# Designing an antibody against a *Pedobacter steynii* acyl carrier protein

The target is an acyl carrier protein from *Pedobacter steynii*.

Target sequence: MKKLTETDLMVLDSILEACPTEKVERYLAPGASLADDLGLSRHEINLIGFTVEQELQYRGFPALTDEQILSWEKVQDIIDAVVGITAANSK

Starting antibody Fv, numbered sequentially along each chain: VH: EVQLVESGGGLVQPGRSLRLSCTTSGFNIRLYRMSWFRQAPGKGLEWVGFILVAFGEVTAEYAAFVKGRFTISRDDSRSIAYLQMTSLKPEDTAVYYCSRSRFSRFRSQYWGQGTLVTVSS VL: DILMTQTPLSLSVTPGQPASISCKSSQSVVSSDGINKLYWYLQKPGQSPQLLIYEASNRASGVPERFSGSGSGTDFTLKIRRVEAEDVGVYYCMQAFTTSWTFGQGTKVEIK

Folding the sequences together gives this model.
Amino acid sequence: MKKLTETDLMVLDSILEACPTEKVERYLAPGASLADDLGLSRHEINLIGFTVEQELQYRGFPALTDEQILSWEKVQDIIDAVVGITAANSK
Amino acid sequence: EVQLVESGGGLVQPGRSLRLSCTTSGFNIRLYRMSWFRQAPGKGLEWVGFILVAFGEVTAEYAAFVKGRFTISRDDSRSIAYLQMTSLKPEDTAVYYCSRSRFSRFRSQYWGQGTLVTVSS
Amino acid sequence: DILMTQTPLSLSVTPGQPASISCKSSQSVVSSDGINKLYWYLQKPGQSPQLLIYEASNRASGVPERFSGSGSGTDFTLKIRRVEAEDVGVYYCMQAFTTSWTFGQGTKVEIK
Repeated sequence: MKKLTETDLMVLDSILEACPTEKVERYLAPGASLADDLGLSRHEINLIGFTVEQELQYRGFPALTDEQILSWEKVQDIIDAVVGITAANSK
Repeated sequence: EVQLVESGGGLVQPGRSLRLSCTTSGFNIRLYRMSWFRQAPGKGLEWVGFILVAFGEVTAEYAAFVKGRFTISRDDSRSIAYLQMTSLKPEDTAVYYCSRSRFSRFRSQYWGQGTLVTVSS
Repeated sequence: DILMTQTPLSLSVTPGQPASISCKSSQSVVSSDGINKLYWYLQKPGQSPQLLIYEASNRASGVPERFSGSGSGTDFTLKIRRVEAEDVGVYYCMQAFTTSWTFGQGTKVEIK
């Protein structure tokens, strides 16, 4: 992915706002494992999910489901979830 | 507390170079888009350019009137953003401001006090 | 570049009266996710610019409720319900929709 999308930037802001740890700042990439590469706990992943939900609601999109947030393993999973919501609800 | 302080302005002759510094404190510069703006005496605001680093990718963009002459960079360990200006022209005379914003929801709420650059013979 | 046109360029207001400033863009500044990339700044005499409104209608932190922004797409308005002496200065709109950000010409607000 050479050019960053608005979704990429929104997800990046949400992760960094929720969890600005040294590992996140150093290793953040779409293929990064949330637990293994970024060292995030379930609580921290849930906090990211909450932050993404607030951004989606601000932009007029549906909230994430708990099932979606629980399924995330990699940063790309978060990006894909947001893409799925925004594409299905395009204005 | 969030602070940005511009420095390095002064009087320079046309065709010369000058580097401005934006010294920051109270935040991690890596988490933000760092922008430069300017305002010629008695004139309106102009955007000069920005830099951000996301997903290991450096993105820097510049206004057309400075492209090829100005370069924005940053030193994350010192919390400083730079504006390197070359081939300066009299129309580059302005107060230069730095500012920070988030990557996605642009919100340049924090600005420095500005540093004056005068390009004159 | 997107041209941002402000009207009026100058406004003289009696304290306590409303003021309204128009900003029109040469093309839409709404991003694909529905965000109007339109911003209002105030530059008081001798000061750095301060953000008043972001993304068309959101007041920045510490901005009095008398300021409001509205509009979408290409037509945007900043309103001051009751102008106070401290509101004097130059108001700018700015778009951040493209990678080449641009400002309006500015609207100077004075107290008569």

All structures and changes in binding described here are computational predictions, and none has been checked by measurement.

## CDR-H1 and CDR-H3 near target Leu9

The first step is heavy-chain R33L, replacing a CDR-H1 arginine that only grazes target Leu9. Predicted binding is sharply reduced, and the variant cannot be placed reliably on the target. So faint a contact does not explain the loss, though the arginine may support the neighboring loops. The starting design remains the parent sequence.

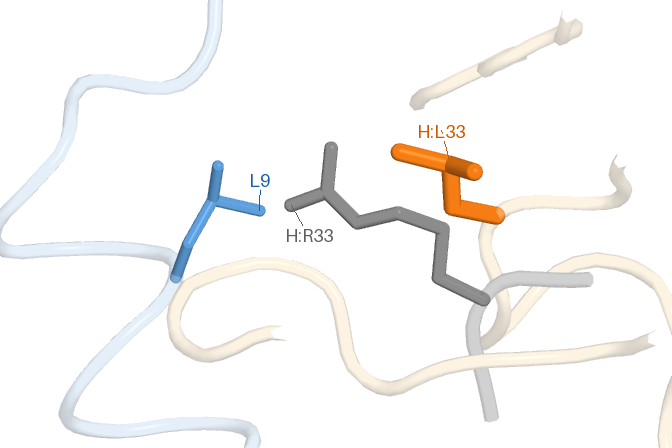
Heavy-chain R33L near target Leu9, with the old side chain in gray, the new one in orange and target residues in blue. In every panel, a dashed line is a polar contact in that particular model; the discussion ignores those that don't recur across predictions.

Next come heavy-chain N28T and F103L. Asn28 hydrogen-bonds to target Glu25, while Phe103, in CDR-H3, rests against target Leu9 and Leu12 and hydrogen-bonds through its backbone to target Asp13. The pair underperforms in silico and is dropped. Both new residues keep those contacts, but others shift: heavy-chain Arg30 gains backbone partners on the target, while heavy-chain Phe55 leaves target Leu28 and the light chain loosens around target Tyr58 and Arg59. Neither replacement can be blamed individually.

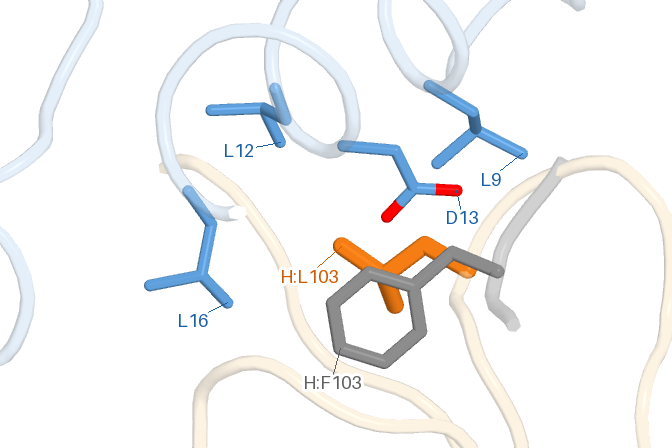
Heavy-chain F103L with target Leu9, Leu12, Asp13 and Leu16.

Heavy-chain F103Y and R105Y alter that same phenylalanine and an arginine that forms a salt bridge with target Glu55 and lies against target Tyr58. Predicted binding is essentially unchanged, so the parent sequence stays. Tyr103 preserves the old contacts, and Tyr105 settles against target Asp13. Heavy-chain Arg107 takes over the contacts with target Glu55 and Tyr58, which may compensate for the missing arginine.

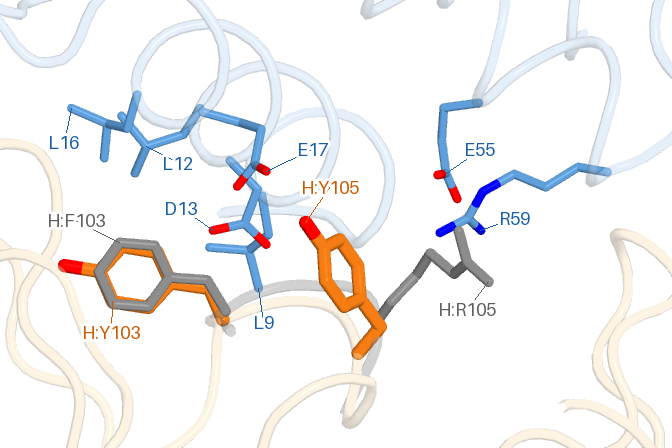
Heavy-chain F103Y and R105Y among target Leu9, Leu12, Asp13, Glu55 and Arg59.

Heavy-chain F103V, on its own, puts a short, branched side chain where the ring meets target Leu9 and Leu12. The modelled interaction gets much weaker, with no dependable binding geometry, and valine is rejected. It is hydrophobic, but probably too short to reach across both leucines.

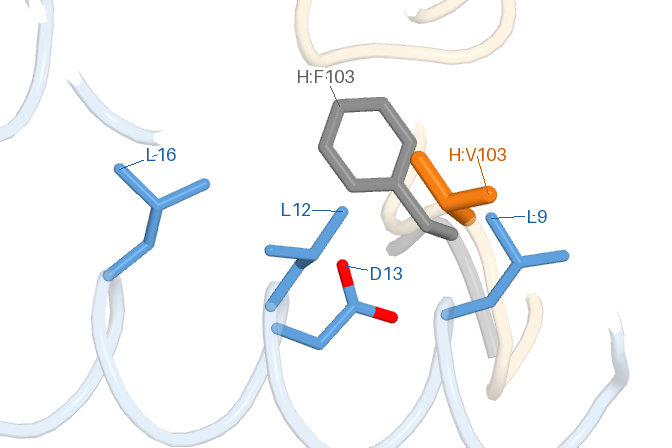
Heavy-chain F103V with target Leu9, Leu12, Asp13 and Leu16.

## The loops facing target Leu16, the N-terminus and Tyr58

The following step pairs heavy-chain L31F and E57Q. Leu31 sits against target Leu16 and Glu25, and Glu57, in CDR-H2, just brushes target Met1 and Lys2. This variant outperforms in silico and becomes the parent sequence. Phe31 keeps the same partners and Gln57 now lies against target Met1 and Leu4, although heavy-chain Asn28 loses its hydrogen bond to target Glu25. A broader hydrophobic face at position 31 could help, as could a neutral side chain beside the target's nonpolar N-terminal residues; the step does not separate them.

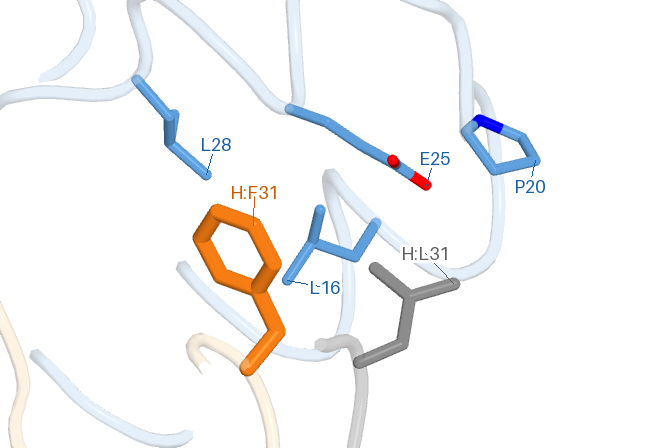
Heavy-chain L31F with target Leu16, Pro20, Glu25 and Leu28.

Heavy-chain F103A then arrives with light-chain S32G and E55K. Phe103 covers target Leu9 and Leu12, Ser32 hardly reaches target Lys91, and light-chain Glu55 contacts and hydrogen-bonds to target Tyr58. The combination is predicted to be severely damaging and is discarded. No trustworthy complex emerges. Alanine would leave the leucines uncovered, echoing the valine result, but the charge reversal or the more flexible glycine could also contribute.

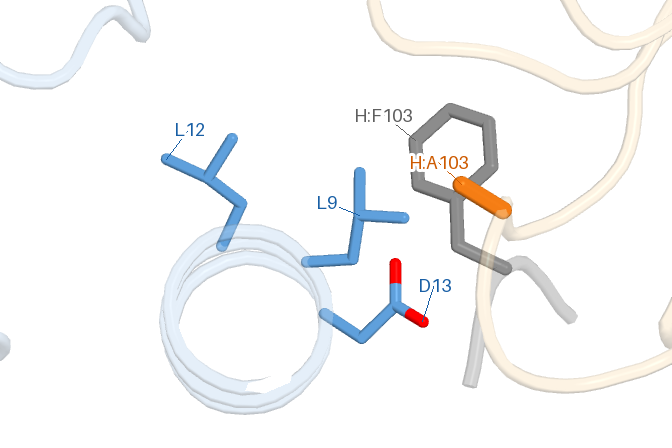
Heavy-chain F103A with target Leu9, Leu12 and Asp13.

Another step combines heavy-chain G56V and R105D with light-chain I35L. Gly56 skims target Met1. Arg105 pairs with target Glu55 and touches target Tyr58 and Arg59, the two residues that Ile35 also leans on. The set is predicted to be tolerated, without a gain that would displace the parent sequence. Val56 makes fuller contact with target Met1, Leu35 keeps isoleucine's partners, and Asp105 only grazes target Asp13. The salt bridge looks dispensable, perhaps because it came with repulsion from target Arg59, though the other replacements could mask a cost.

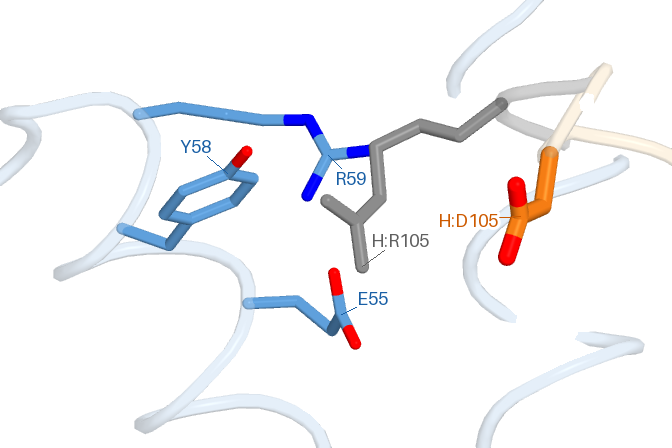
Heavy-chain R105D with target Glu55, Tyr58 and Arg59.

Heavy-chain F31Y adds a hydroxyl to the ring beside target Leu16 and Glu25, while heavy-chain L52V shortens a side chain in faint contact with target Leu4 and Leu9. Together they are expected to hurt badly, and neither is kept. Tyr31 actually adds a contact with target Leu28 and a hydrogen bond to the backbone of target Glu25, whereas Val52 has no lasting partner. Burying the hydroxyl or opening a gap at position 52 might be costly, but the contacts alone do not account for so large a drop.

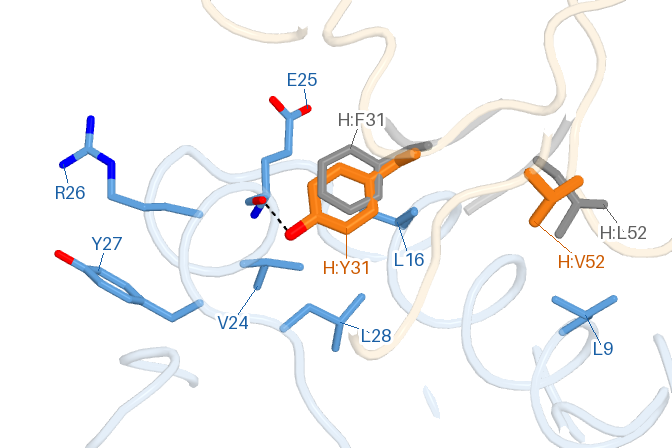
Heavy-chain F31Y and L52V with target Leu9, Leu16, Glu25 and Leu28.

## The CDR-H2 pocket and the target's acidic patch

Heavy-chain F31Y, at the contact with target Leu16 and Glu25, is now paired with heavy-chain F55A. Phe55 nestles among target Leu4, Asp8, Leu12, Ala29, Pro30 and Ile79. The modelled interaction becomes far weaker, its arrangement is uncertain, and the parent sequence stands. Emptying this largely hydrophobic pocket is a plausible cause, although Tyr31 was also part of the previous large loss.

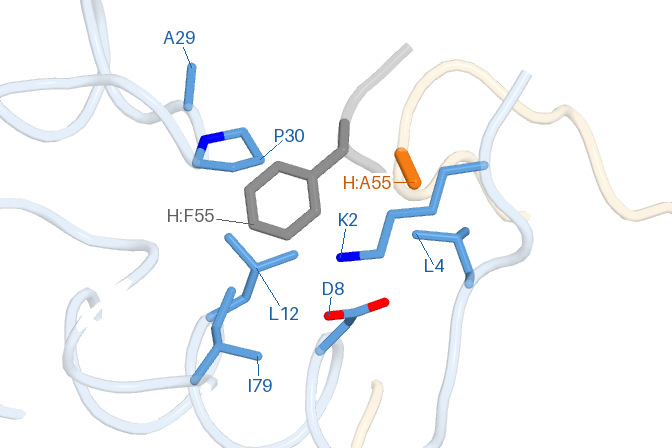
Heavy-chain F55A, overlaid on the parent's pose, with target Leu4, Asp8, Leu12, Ala29, Pro30 and Ile79.

The next replacements are heavy-chain N28D and R102F with light-chain I35R. Asn28 is in marginal contact with target Glu25, Arg102 forms salt bridges with target Asp13 and Glu17, and Ile35 lies against target Tyr58 and Arg59. Predicted binding falls steeply, leaving no credible pose, and the set is abandoned. Each change is electrostatically suspect: Asp28 would face an acid, Phe102 cannot pair with acids, and Arg35 would face another arginine. Their separate shares are unknown.

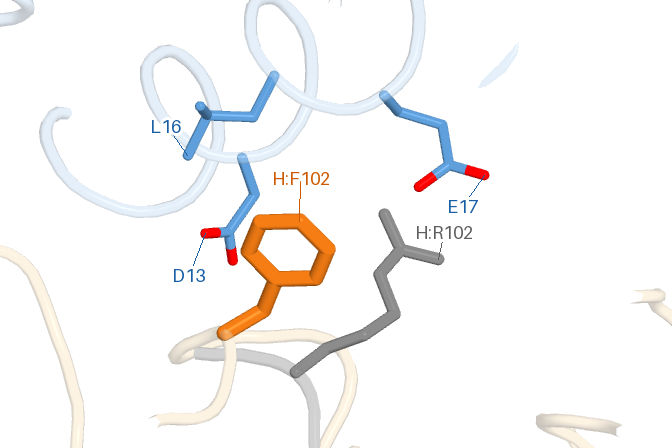
Heavy-chain R102F with target Asp13, Leu16 and Glu17.

Heavy-chain A54Y enlarges a small residue that touches target Leu4, and heavy-chain R105V removes the arginine beside target Glu55, Tyr58 and Arg59. This pair underperforms by a wide margin in silico and is not retained. Tyr54 reaches target Leu4 and Leu12, but neighboring heavy-chain Phe55 loses target Asp8, Leu12 and Ile79. Val105 scarcely meets the target. Since other variants do without Arg105, the likelier explanation is that tyrosine crowds Phe55 out of its pocket.

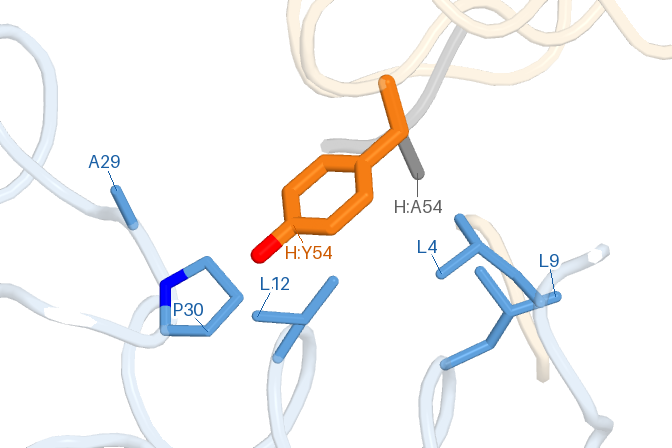
Heavy-chain A54Y with target Leu4, Leu9, Leu12, Ala29 and Pro30.

## CDR-H3 and its neighbors along the target helix

Heavy-chain F103W tries a larger ring against target Leu9 and Leu12. Predicted binding is reduced, so phenylalanine stays. Trp103 holds both leucines and the backbone hydrogen bond to target Asp13, yet heavy-chain Phe55 slips away from target Asp8 and Ile79. The extra bulk may shift the antibody enough to loosen that pocket.

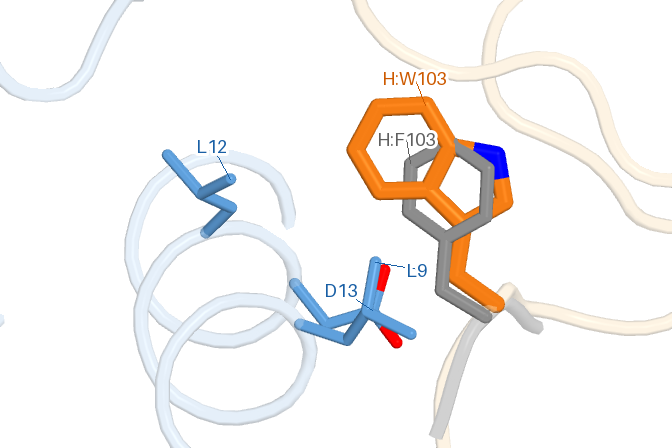
Heavy-chain F103W with target Leu9, Leu12 and Asp13.

Heavy-chain R102K and F103L follow, together with light-chain V29L. Arg102 pairs with target Asp13 and Glu17, Phe103 covers target Leu9 and Leu12, and Val29 has no persistent target contact. The modelled interaction gets stronger, and all three enter the parent sequence.

Lys102 keeps the salt bridge to target Glu17 and still touches target Asp13. Leu103 retains the ring's contacts, and Leu29 stays off the target. Heavy-chain Leu52 now meets target Leu9, and heavy-chain Asn28 regains its hydrogen bond to target Glu25. Slimmer side chains may let the loops sit closer, but F103L also appeared in a weaker predicted design, so leucine alone cannot take the credit.

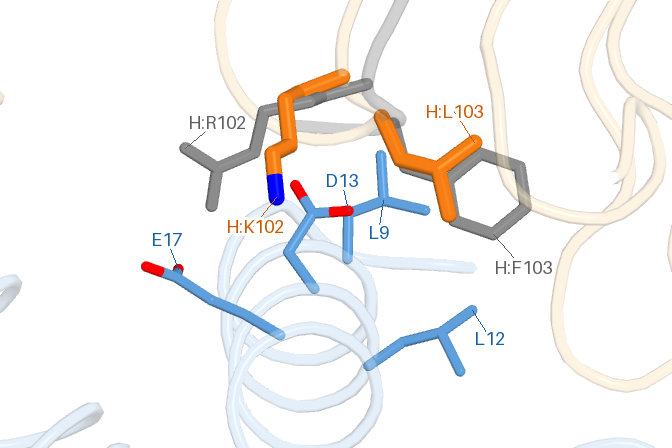
Heavy-chain R102K and F103L with target Leu9, Leu12, Asp13 and Glu17.

Heavy-chain R30M removes the charge from a CDR-H1 residue that now only brushes target Glu25. Predicted binding stays about level, and the parent sequence keeps its arginine. Met30 finds no stable partner, suggesting that this edge position contributes little here.

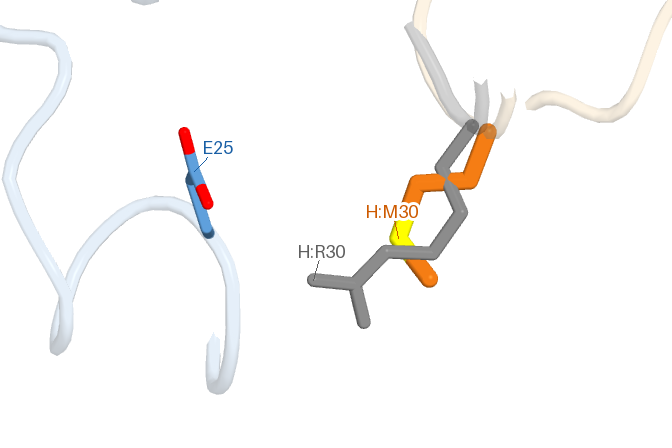
Heavy-chain R30M near target Glu25.

Heavy-chain R105N replaces an arginine that pairs with target Glu55, hydrogen-bonds to and rests on target Tyr58, and sits close to target Arg59. The replacement is predicted to be advantageous and is carried forward. Asn105 gives up all of this for a glancing contact with target Asp13. Relief from the like charge of target Arg59 may outweigh the lost bonds. Tyrosine, aspartate and valine also removed that charge without a gain, but each came with other replacements, and a small neutral polar group may fit better beside target Asp13.

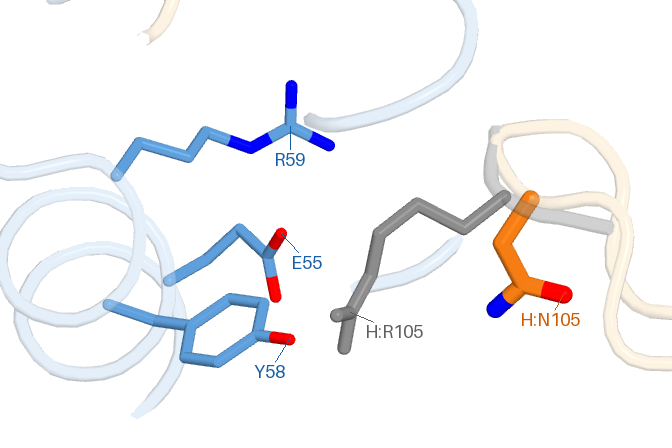
Heavy-chain R105N with target Glu55, Tyr58 and Arg59.

Heavy-chain F55I and S104T introduce branching near the backbone at both positions. Phe55 fills the pocket around target Leu4, Leu12 and Ile79, while Ser104 touches target Leu9 and Met10 and hydrogen-bonds to target Asp13. The pair is expected to hurt greatly and is set aside. No convincing complex is modelled. Isoleucine may fill the pocket poorly, and threonine's extra methyl may crowd the helix; either could be responsible.

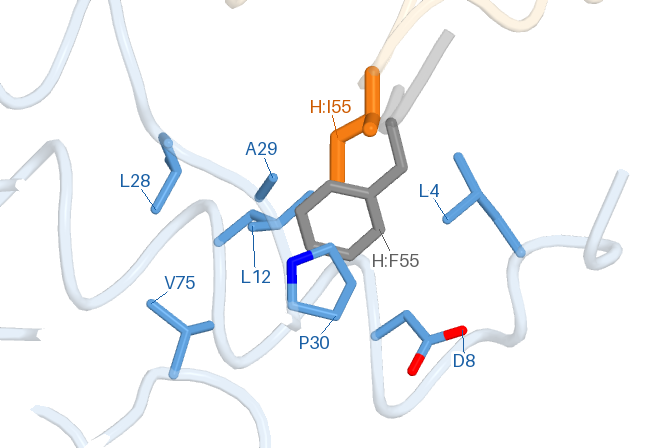
Heavy-chain F55I with target Leu4, Asp8, Leu12, Leu28, Ala29, Pro30 and Val75.

Heavy-chain L103Y returns a ring to the position where leucine meets target Leu9 and Leu12 and bonds through its backbone to target Asp13. Predicted binding is greatly reduced, and leucine is retained. Tyr103 keeps these contacts and also presses against target Asp13, but heavy-chain Leu52 loses target Leu9. Tyrosine was tolerated alongside R105Y in the starting design, so its cost seems to depend on context, with perhaps less room for a ring in this parent sequence.

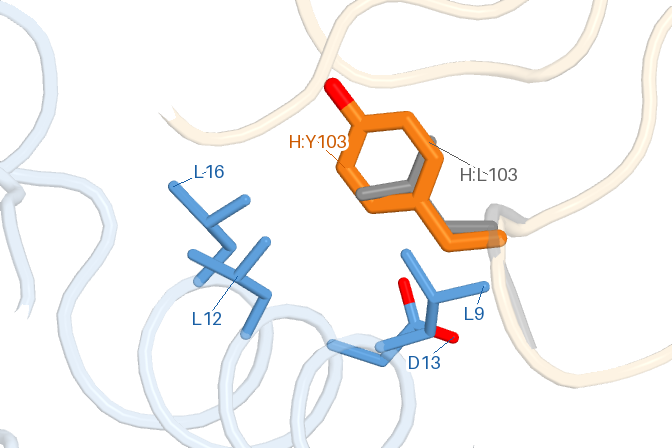
Heavy-chain L103Y with target Leu9, Leu12, Asp13 and Leu16.

## The whole interface

The best design carries heavy-chain L31F, E57Q, R102K, F103L and R105N, plus light-chain V29L. It far outperforms the starting design in silico, and its interface is modelled with confidence.

Final sequence: VH: EVQLVESGGGLVQPGRSLRLSCTTSGFNIRFYRMSWFRQAPGKGLEWVGFILVAFGQVTAEYAAFVKGRFTISRDDSRSIAYLQMTSLKPEDTAVYYCSRSKLSNFRSQYWGQGTLVTVSS VL: DILMTQTPLSLSVTPGQPASISCKSSQSLVSSDGINKLYWYLQKPGQSPQLLIYEASNRASGVPERFSGSGSGTDFTLKIRRVEAEDVGVYYCMQAFTTSWTFGQGTKVEIK

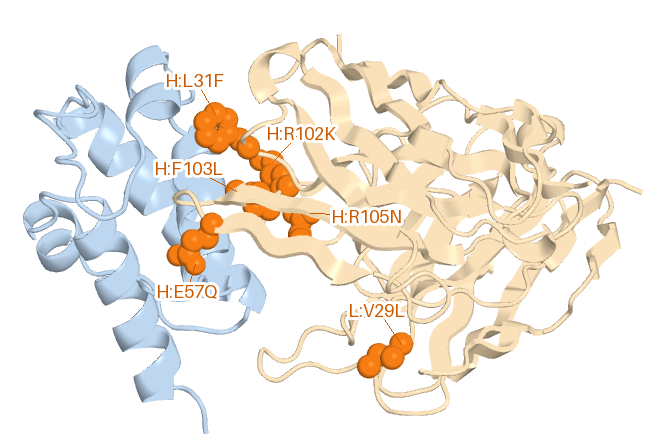
The final complex, with the target in pale blue, the antibody in pale orange and side chains that differ from the start as orange spheres.

The predictions favor hydrophobic coverage of target Leu4, Leu9, Leu12 and Leu16. On the heavy chain, that means Phe55 in its pocket with a small neighbor at 54, Phe31 against target Leu16, and leucine or phenylalanine at 103, depending on the surroundings. Neutral Gln57 suits the target's N-terminus, though its benefit was never separated from that of Phe31.

Around this core, the favored design places a positive charge at heavy-chain 102 for target Glu17, Ser104 against target Asp13, Asn28 beside target Glu25, and a small neutral polar residue at 105. Light-chain Ile35, Glu55 and Asn58 hold target Tyr58, while light-chain Asp33 pairs with target Arg59.

The predictions argue against replacing heavy-chain Arg33 with leucine, putting very short or oversized side chains at heavy-chain 103, and bringing positive charge near target Arg59. Shrinking or crowding heavy-chain Phe55 and placing tyrosine at heavy-chain 31 also look unfavorable, although those changes were only tried in combination.